Biochemist: The target is a GyrI-like domain-containing protein from Weissella confusa: MPPLLGDWTISRVAVERGAWTKDDFVFRLRMLIPDFVPIALAEKILLDAKSAGKAKLIDKVNIVKLPEKRVVQMLHVGPYDDEQISFDHIEMFLNEHQLTRTSQNHTEYYLNDARRIAPDRLKTVLEVEVAPK

The starting antibody Fv, numbered sequentially along each chain, is: VH: QVQLQQSGPELVKPGVSVKISCKASGYDFTSYVMYWVKQRPGQGLEWIGWIKPSIGLAKYNEKFKGKATLTADTSSSTASMQLSSLTSEDSAVYFCARYSHGRLDYWGQGTSVTVSS VL: DIVLTQSPASLAVSLGQRATISCRASESLLYHGSDRLNWYQQKPGQPPKLLIYRASNLESGIPARFSGSGSRTDFTLTINPVEADDVATYYCQQSKQSPITFGSGTKLEIK

Structure prediction before any mutation:
């Protein structure tokens, strides 16, 4: 099963006020479709699932082709609580290579299931979009 | 029993350097990030930087770049901080602290540095 | 940088009563479903000692009379009942982003 992705951002209203609440974060859940899966097959599977009503929010699920982007990735092993250490590492790498982030957003690829794996053993790929300084 | 034992107090003149050590015991030194924190009277607590002993990677608070240099010796389970070009602004108590799961769960006893004219 | 504002700066409480210490963050500390705020106790001549992590979780070995509450930007440390051993300065600290930052401290005294 391909890994689940989370795109994380902060709402425009909270940034303008200088304070954030639980409702201040916007995210989108995604699942990567491997290149060897034909798009037509993926579309058929989704249409069949929508027709059968397989999940409560299935009508909100779409298949999209994401644009190519220049990214830096890092594997984070451990609890989400420690991600700040990995983002510090990413920041150091960007500065060393004359790169800057193009947005406040980042993408997470969840390589194992947080419901079944102890926090110390979680594996998450952290991804930031970058450009030359 | 987790223990962080810091080196003793330093009384130094302006312009010199000092090196503070922090010897870890009771846990796997290479499995945890070590933080360094400065405390001045009336200024509270300030993060200086952290070091990841397994790979020697250090991240600094921008305020302390060029002032502090963090190192770790895995064979002796010792983290060290060098403070350079000391001024009266550097007079403080300096702590090492173990980072675990988003918090600083064990602290060294602190090392007092006094820079006298 | 995330600024943490503590109130009051000092507080005097009778033995056996409740002490309440506030910490306000300049932005939400919520990350991945939990608030990244910790509380520390510091007695004179000693290092800080961890009391509470992720806003409301009691550290192992800390008495149950310490508790933490609040979310996002507004957090409270409660000591109930206050004992003589609780004379100290209390700091909040955020671990959501670098640089990690501390509150200015609240000094607790027995009146």
């Amino acid at each position: 099963m391909p890994p689940l992705l989370g795109d994380w951002t902060i709402s425009r209203v909270a940034v303008e006020r200088g304070a954030w609440t639980k409702d201040d974060f916007v995210f989108r859940l995604r699942m990567l479709i491997p290149d060897f899966v034909p798009i037509a097959l993926a579309e058929k599977i989704l249409l069949d699932a929508k027709s059968a009503g397989k999940a409560k929010l299935i009508d909100k699920v779409n298949i999209v082709k994401l644009p190519e982007k220049r990214v830096v990735q890092m594997l984070h092993v451990g609890p989400y609580d420690d991600e700040q250490i990995s983002f510090d590492h990413i920041e150091m790498f960007l500065n060393e290579h004359q790169l800057t982030r193009t947005s406040q957003n980042h993408t997470e690829y969840y390589l194992n299931d947080a419901r079944r794996i102890a926090p110390d053993r979680l594996k998450t790929v952290l991804e930031v979009e970058v450009a030359p300084k | 029993q987790v223990q962080l034992q810091q080196s003793g107090p330093e009384l130094v003149k302006p312009g010199v350097s000092v090196k503070i050590s922090c010897k870890a015991s009771g846990y796997d030194f290479t499995s945890y990030v070590m933080y360094w924190v400065k405390q001045r009277p009336g200024q509270g607590l300030e993060w200086i930087g952290w070091i990841k002993p397994s790979i020697g990677l250090a991240k600094y608070n921008e305020k302390f770049k060029g002032k502090a240099t963090l190192t770790a010796d895995t064979s002796s389970s010792t983290a060290s901080m060098q403070l350079s070009s000391l001024t009266s602004e550097d007079s403080a108590v300096y702590f090492c602290a173990r980072y675990s799961h988003g918090r600083l769960d064990y602290w060294g006893q602190g090392t007092s540095v006094t820079v006298s004219s | 940088d995330i600024v943490l504002t503590q109130s009051p700066a000092s507080l005097a409480v009778s033995l056996g009563q409740r002490a309440t210490i506030s910490c306000r963050a300049s932005e939400s500390l919520l990350y991945h479903g939990s608030d990244r705020l910790n509380w520390y106790q510091q007695k004179p001549g000693q290092p800080p000692k961890l009391l509470i992590y992720r806003a409301s979780n009691l550290e192992s070995g800390i008495p149950a009379r310490f508790s933490g509450s609040g979310s996002r930007t507004d957090f409270t440390l409660t000591i109930n009942p206050v004992e003589a051993d609780d004379v100290a300065t209390y700091y909040c600290q955020q671990s959501k982003q670098s640089p990690i930052t501390f509150g200015s401290g609240t000094k607790l005294e027995i009146k």

Structural biologist: All structures here are predicted, and every change in binding is computed from them rather than measured.

Biochemist: What does light S98R do?

Structural biologist: Predicted affinity decreases sharply. Light Ser98, in CDR-L3, hydrogen-bonds to the target's Gln84 and Asp88. Arginine might seem suited to an acidic neighbor, but the candidate cannot be placed reliably on the target. Perhaps the long side chain does not fit where serine does.

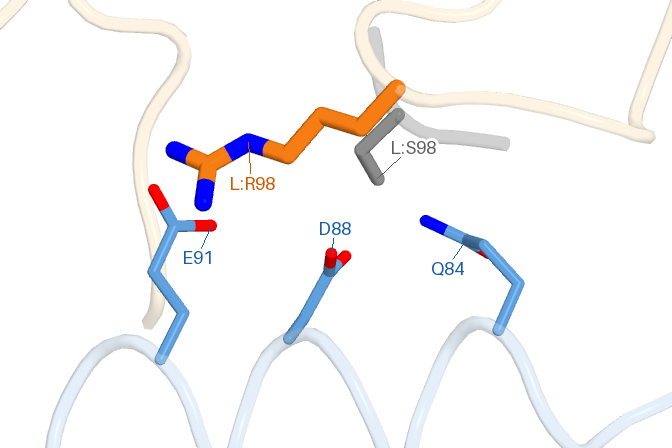
Light S98R, laid onto the earlier pose near target Gln84, Asp88 and Glu91, with the old side chain gray, the new one orange and target residues blue. These views use one predicted model apiece and draw its polar contacts as dashes; the text goes by what most predictions agree on, which may be fewer bonds.

Biochemist: How about heavy H101M with light Y31R?

Structural biologist: That brings a large decrease in predicted affinity. Heavy His101, in CDR-H3, rests against target Pro79 and hydrogen-bonds to Asp120 and, through its backbone, Asp82. Light Tyr31, in CDR-L1, lies against target His106 and hydrogen-bonds to Glu83 and Glu108. The candidate has no trustworthy pose, so I cannot describe new contacts or blame either substitution alone.

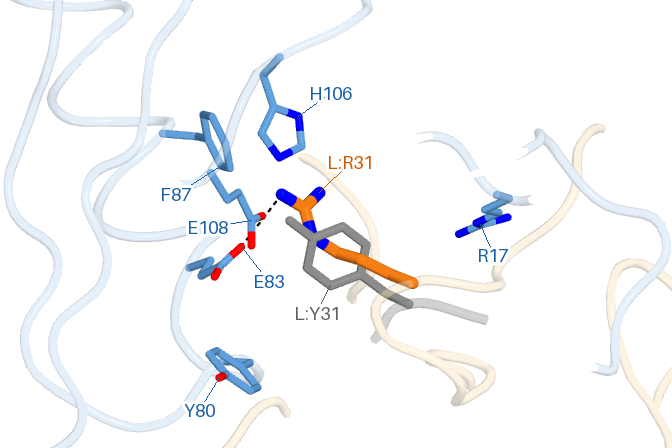
Light Y31R, with target residues including Glu83, His106 and Glu108.

Biochemist: What happens with light S28T?

Structural biologist: Predicted affinity is essentially unchanged. Light Ser28, in CDR-L1, touches target Trp20, whereas the branched threonine finds no lasting contact. Light Arg72, in the framework, gains a hydrogen bond to the backbone of target Asp23, which may compensate. The starting sequence remains the best design so far.

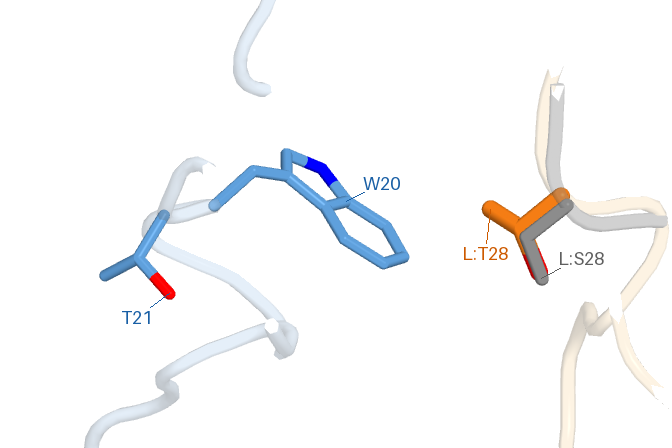
Light S28T beside target Trp20 and Thr21.

Biochemist: And light E27R/N57D?

Structural biologist: Predicted affinity increases, making this the best design so far, and both substitutions carry forward. Light Glu27, in CDR-L1, lies against target Trp20, but the arginine has no stable partner. Light position 57, in CDR-L2, makes no persistent target contact as either asparagine or aspartate. The contacts do not explain the gain, and this candidate alone cannot tell us which substitution matters.

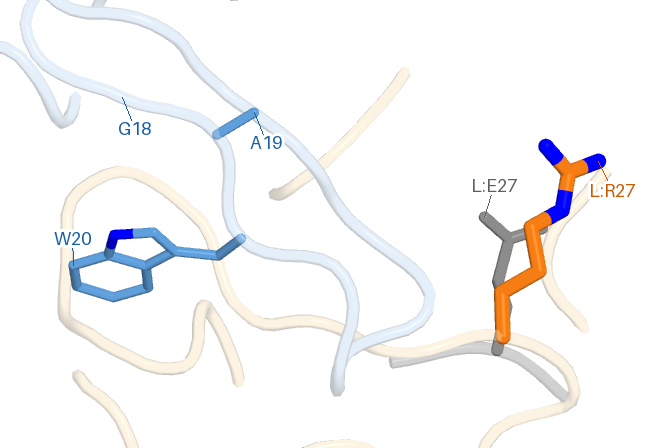
Light E27R near target Gly18, Ala19 and Trp20.

Biochemist: How does heavy W50F fare on that background?

Structural biologist: It decreases predicted affinity. Heavy Trp50, in CDR-H2, sits against target Ile85 and Asp88 and hydrogen-bonds to that aspartate. Phenylalanine still touches both, but it has no ring NH to donate a hydrogen bond. Losing that bond probably accounts for the decrease, and tryptophan stays.

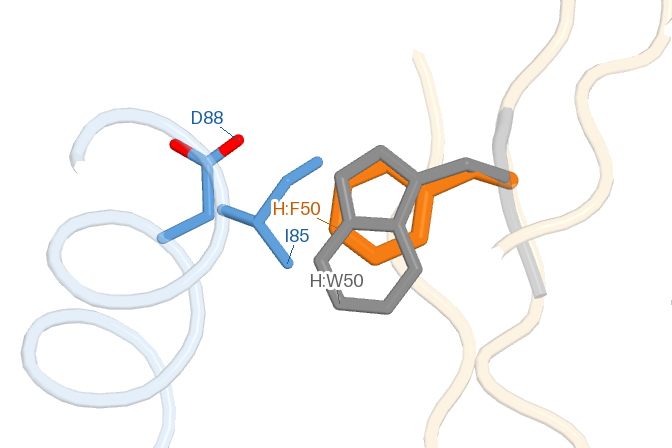
Heavy W50F with target Ile85 and Asp88.

Biochemist: What about the reversal, light R27E?

Structural biologist: Predicted affinity holds about level. The restored glutamate only grazes target Trp20, where arginine has no regular contact. Since this candidate retains light Asp57, it suggests that N57D supplies the earlier gain, for reasons the contacts do not reveal. The best design so far keeps light Arg27.

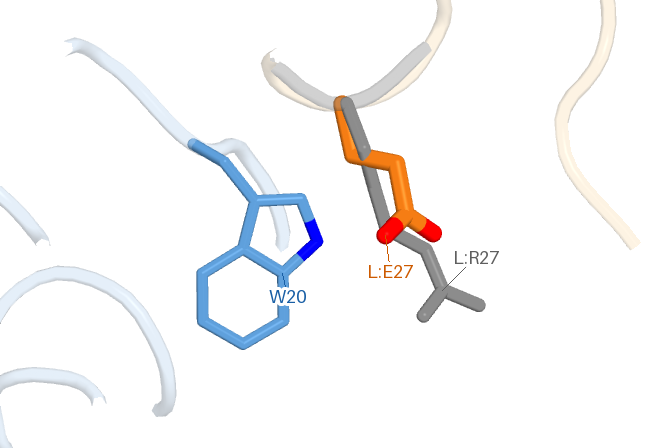
Light R27E near target Trp20, with the old binder laid onto the new pose.

Biochemist: What comes of heavy H101R?

Structural biologist: There is no appreciable change in predicted affinity. Arginine preserves the backbone hydrogen bond to target Asp82 and replaces the hydrogen bond to Asp120 with a salt bridge, but gives up the contact with Pro79. The charge pairing may simply offset the lost packing. Histidine is retained.

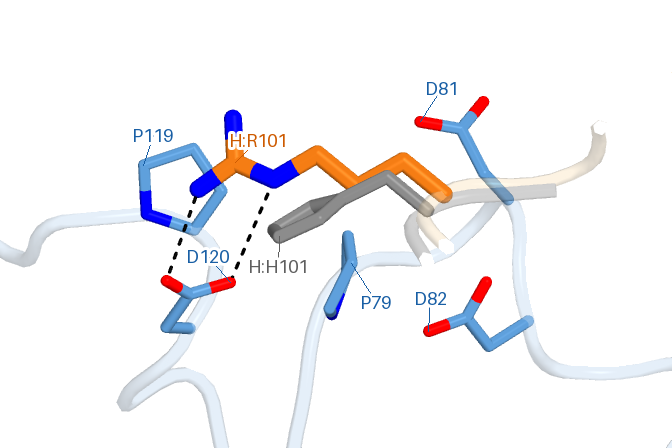
Heavy H101R among target residues including Pro79, Asp82 and Asp120.

Biochemist: And heavy Y32H?

Structural biologist: Predicted affinity stays much the same. Neither ring at this CDR-H1 position engages the target consistently, so there is probably little to gain or lose in the exchange. Tyrosine remains.

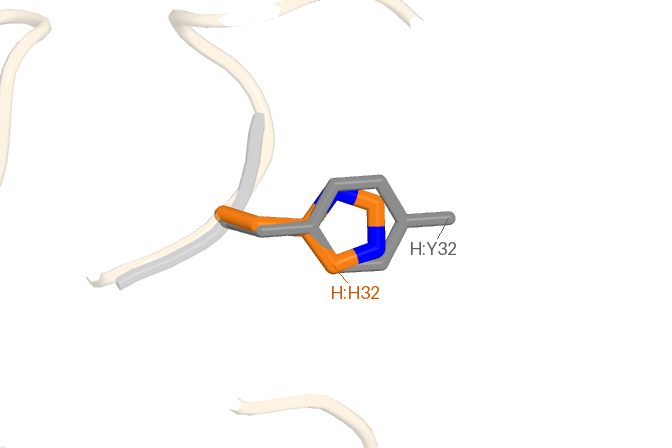
Heavy Y32H, with no target residue close enough to be drawn.

Biochemist: What is the result for heavy V33M/L57Q?

Structural biologist: A steep decrease in predicted affinity, so neither is kept. Heavy Val33, in CDR-H1, meets target Ile85, while heavy Leu57, in CDR-H2, leans on target His89 and Met92. No dependable arrangement emerges for the new complex. Methionine could crowd the isoleucine, and polar glutamine could be a poor replacement for hydrophobic leucine, but their effects cannot be separated.

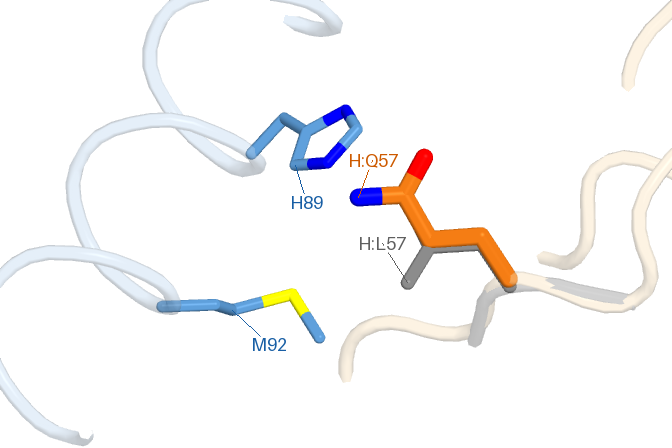
Heavy L57Q, laid onto the earlier pose beside target His89 and Met92.

Biochemist: What does light S28T do now that light Arg27 and Asp57 are present?

Structural biologist: Again, predicted affinity hardly moves. In this background light Ser28 has no settled contact, and threonine reaches target Asp24. That added touch apparently contributes little, so serine stays.

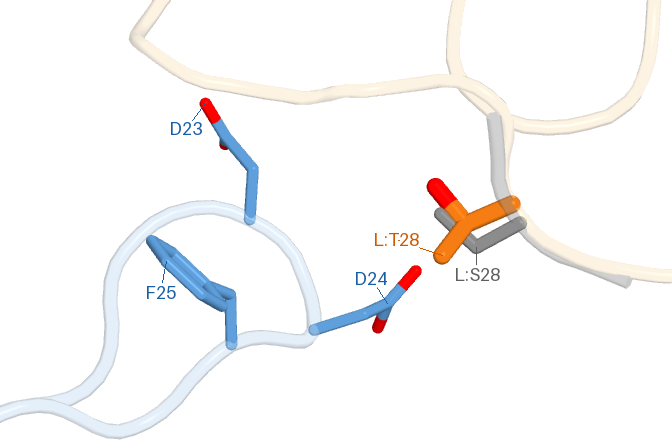
Light S28T near target Asp23, Asp24 and Phe25.

Biochemist: How about heavy Y99R?

Structural biologist: This substitution increases predicted affinity. Heavy Tyr99, in CDR-H3, hydrogen-bonds to the backbone of target Asp81 and rests against Asp82 and Ile85. Arginine keeps the backbone bond and the Ile85 contact, while adding a salt bridge to Asp82 and a hydrogen bond to Gln84. Its positive, hydrogen-donating tip plausibly suits this acidic patch better.

Elsewhere, light His32 gains contact with target Trp8 and loses it with Tyr110, and light Tyr31 loses its hydrogen bond to target Glu108. This candidate becomes the best design so far.

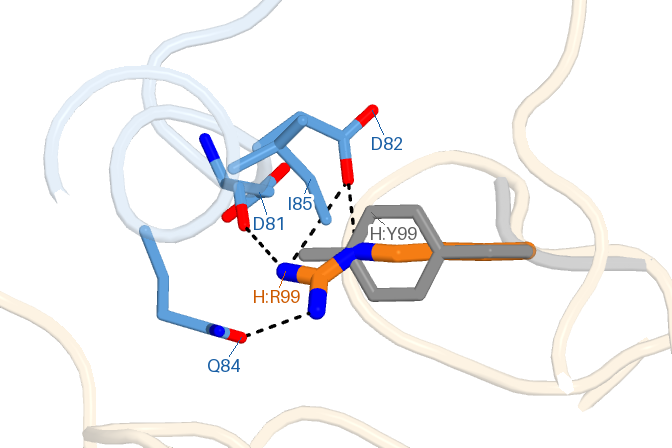
Heavy Y99R with target Asp81, Asp82, Gln84 and Ile85, the old binder laid onto the new pose.

Biochemist: What follows from heavy Y35H?

Structural biologist: Predicted affinity is about the same. Heavy Tyr35, in CDR-H1, presses against target Ile85, which the smaller histidine only brushes. Heavy Arg99 and light Ser98 lose their hydrogen bonds to target Gln84, while light His32 regains target Tyr110. Either these shifts balance or the Gln84 bonds matter little. The substitution is not adopted.

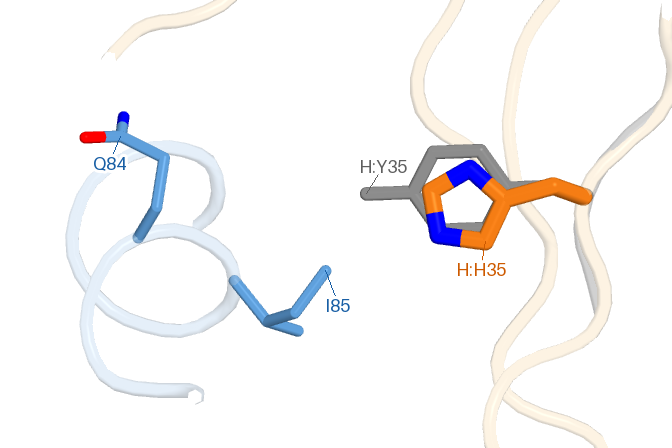
Heavy Y35H beside target Gln84 and Ile85.

Biochemist: And light S28D?

Structural biologist: It leaves predicted affinity roughly where it is. Light Ser28 touches target Trp20 in the best design so far, and aspartate loses this without finding another partner. As with threonine, the contact looks dispensable. Serine carries on.

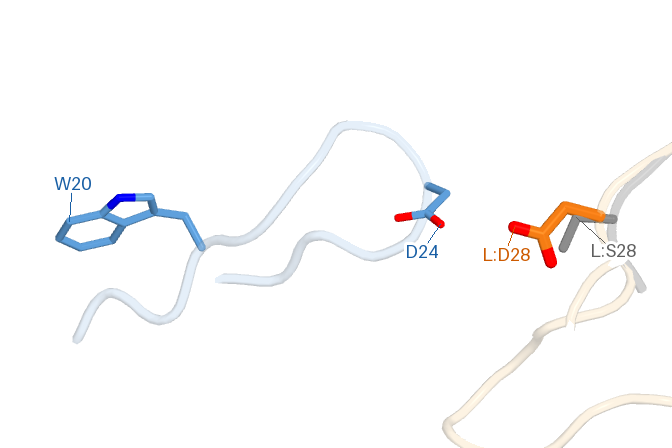
Light S28D near target Trp20 and Asp24.

Biochemist: What does light L30I give?

Structural biologist: No clear shift in predicted affinity. Light Leu30, in CDR-L1, lies against target Phe25, whereas isoleucine meets Asp23. Light Tyr31 gains a hydrogen bond to target His106, and heavy Arg99 loses its bond to target Gln84. It looks like an even trade, and leucine is kept.

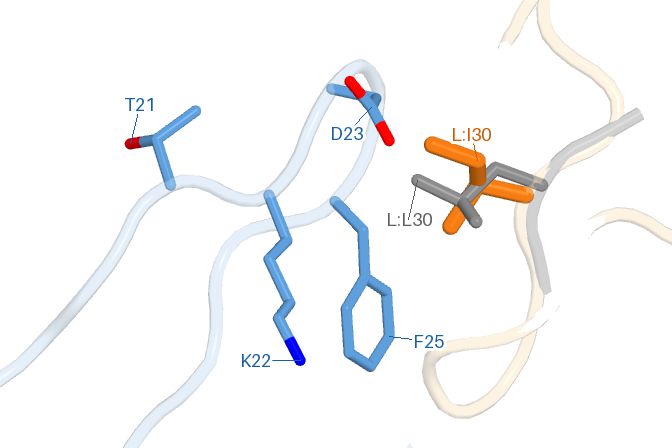
Light L30I with target Thr21, Lys22, Asp23 and Phe25.

Biochemist: How does heavy I55E/R99Y compare?

Structural biologist: Predicted affinity decreases. Heavy position 55, in CDR-H2, only skims target His89 as either residue. Heavy Tyr99 retains the contacts with target Asp81 and Ile85 and hydrogen-bonds to Asp82, but lacks arginine's salt bridge and its bond to Gln84.

Heavy Tyr35 and light Tyr31 gain hydrogen bonds to target Gln84 and His106, respectively, and light Arg27 settles against target Trp20, apparently without making up the difference. Given the result for Y99R alone, losing arginine is the likely cause, although the glutamate may contribute. Neither substitution is kept.

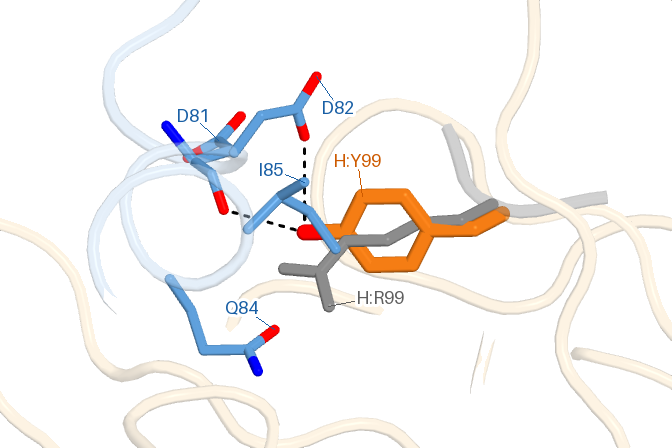
Heavy R99Y beside target Asp81, Asp82, Gln84 and Ile85.

Biochemist: Which design is best overall?

Structural biologist: The one carrying light E27R/N57D and heavy Y99R. Predicted affinity increases greatly over the start, with moderate confidence in the modelled interface. Its sequence is: VH: QVQLQQSGPELVKPGVSVKISCKASGYDFTSYVMYWVKQRPGQGLEWIGWIKPSIGLAKYNEKFKGKATLTADTSSSTASMQLSSLTSEDSAVYFCARRSHGRLDYWGQGTSVTVSS VL: DIVLTQSPASLAVSLGQRATISCRASRSLLYHGSDRLNWYQQKPGQPPKLLIYRASDLESGIPARFSGSGSRTDFTLTINPVEADDVATYYCQQSKQSPITFGSGTKLEIK

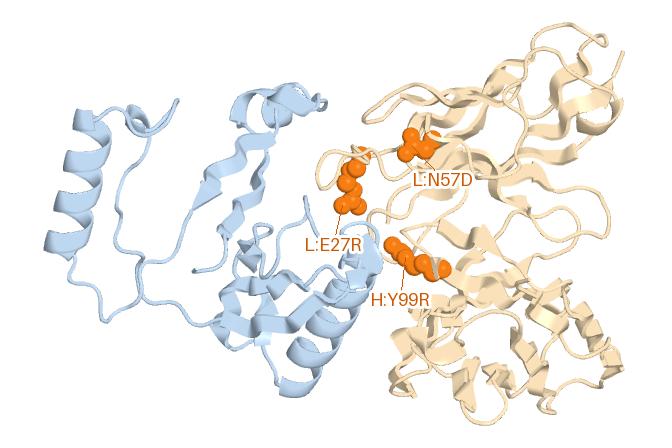
The whole final complex, with the target pale blue, the binder pale orange and side chains that differ from the start as orange spheres.

Biochemist: So what does this target want from a binder?

Structural biologist: The predictions favor well-placed positive charges and hydrogen-bond donors along the target's acidic stretch from Asp81 to Glu91. The clearest cases are arginine at heavy 99, facing target Asp82, and tryptophan at heavy 50, bonding to target Asp88. Small, polar serine suits light 98. Light Arg36 and Arg54 pair with target Asp81, and heavy Lys59 with target Glu91, though no candidate tests them.

The predictions also favor keeping hydrophobic heavy Val33 and Leu57 against target Ile85 and Met92, and aromatic light Tyr31 by target Glu83, although that evidence comes from paired substitutions. Heavy 101 accepts histidine or arginine opposite target Asp120. Aspartate at light 57 seems helpful without a steady contact, while the alternatives tried at light 27, 28 and 30 and heavy 32 and 35 make little difference.

Avoid removing the donor at heavy 50, combining heavy V33M/L57Q, or pairing heavy H101M with light Y31R. Above all, do not add arginine merely because an acid is nearby: predicted affinity increases with it at heavy 99, stays level at heavy 101 and decreases sharply at light 98.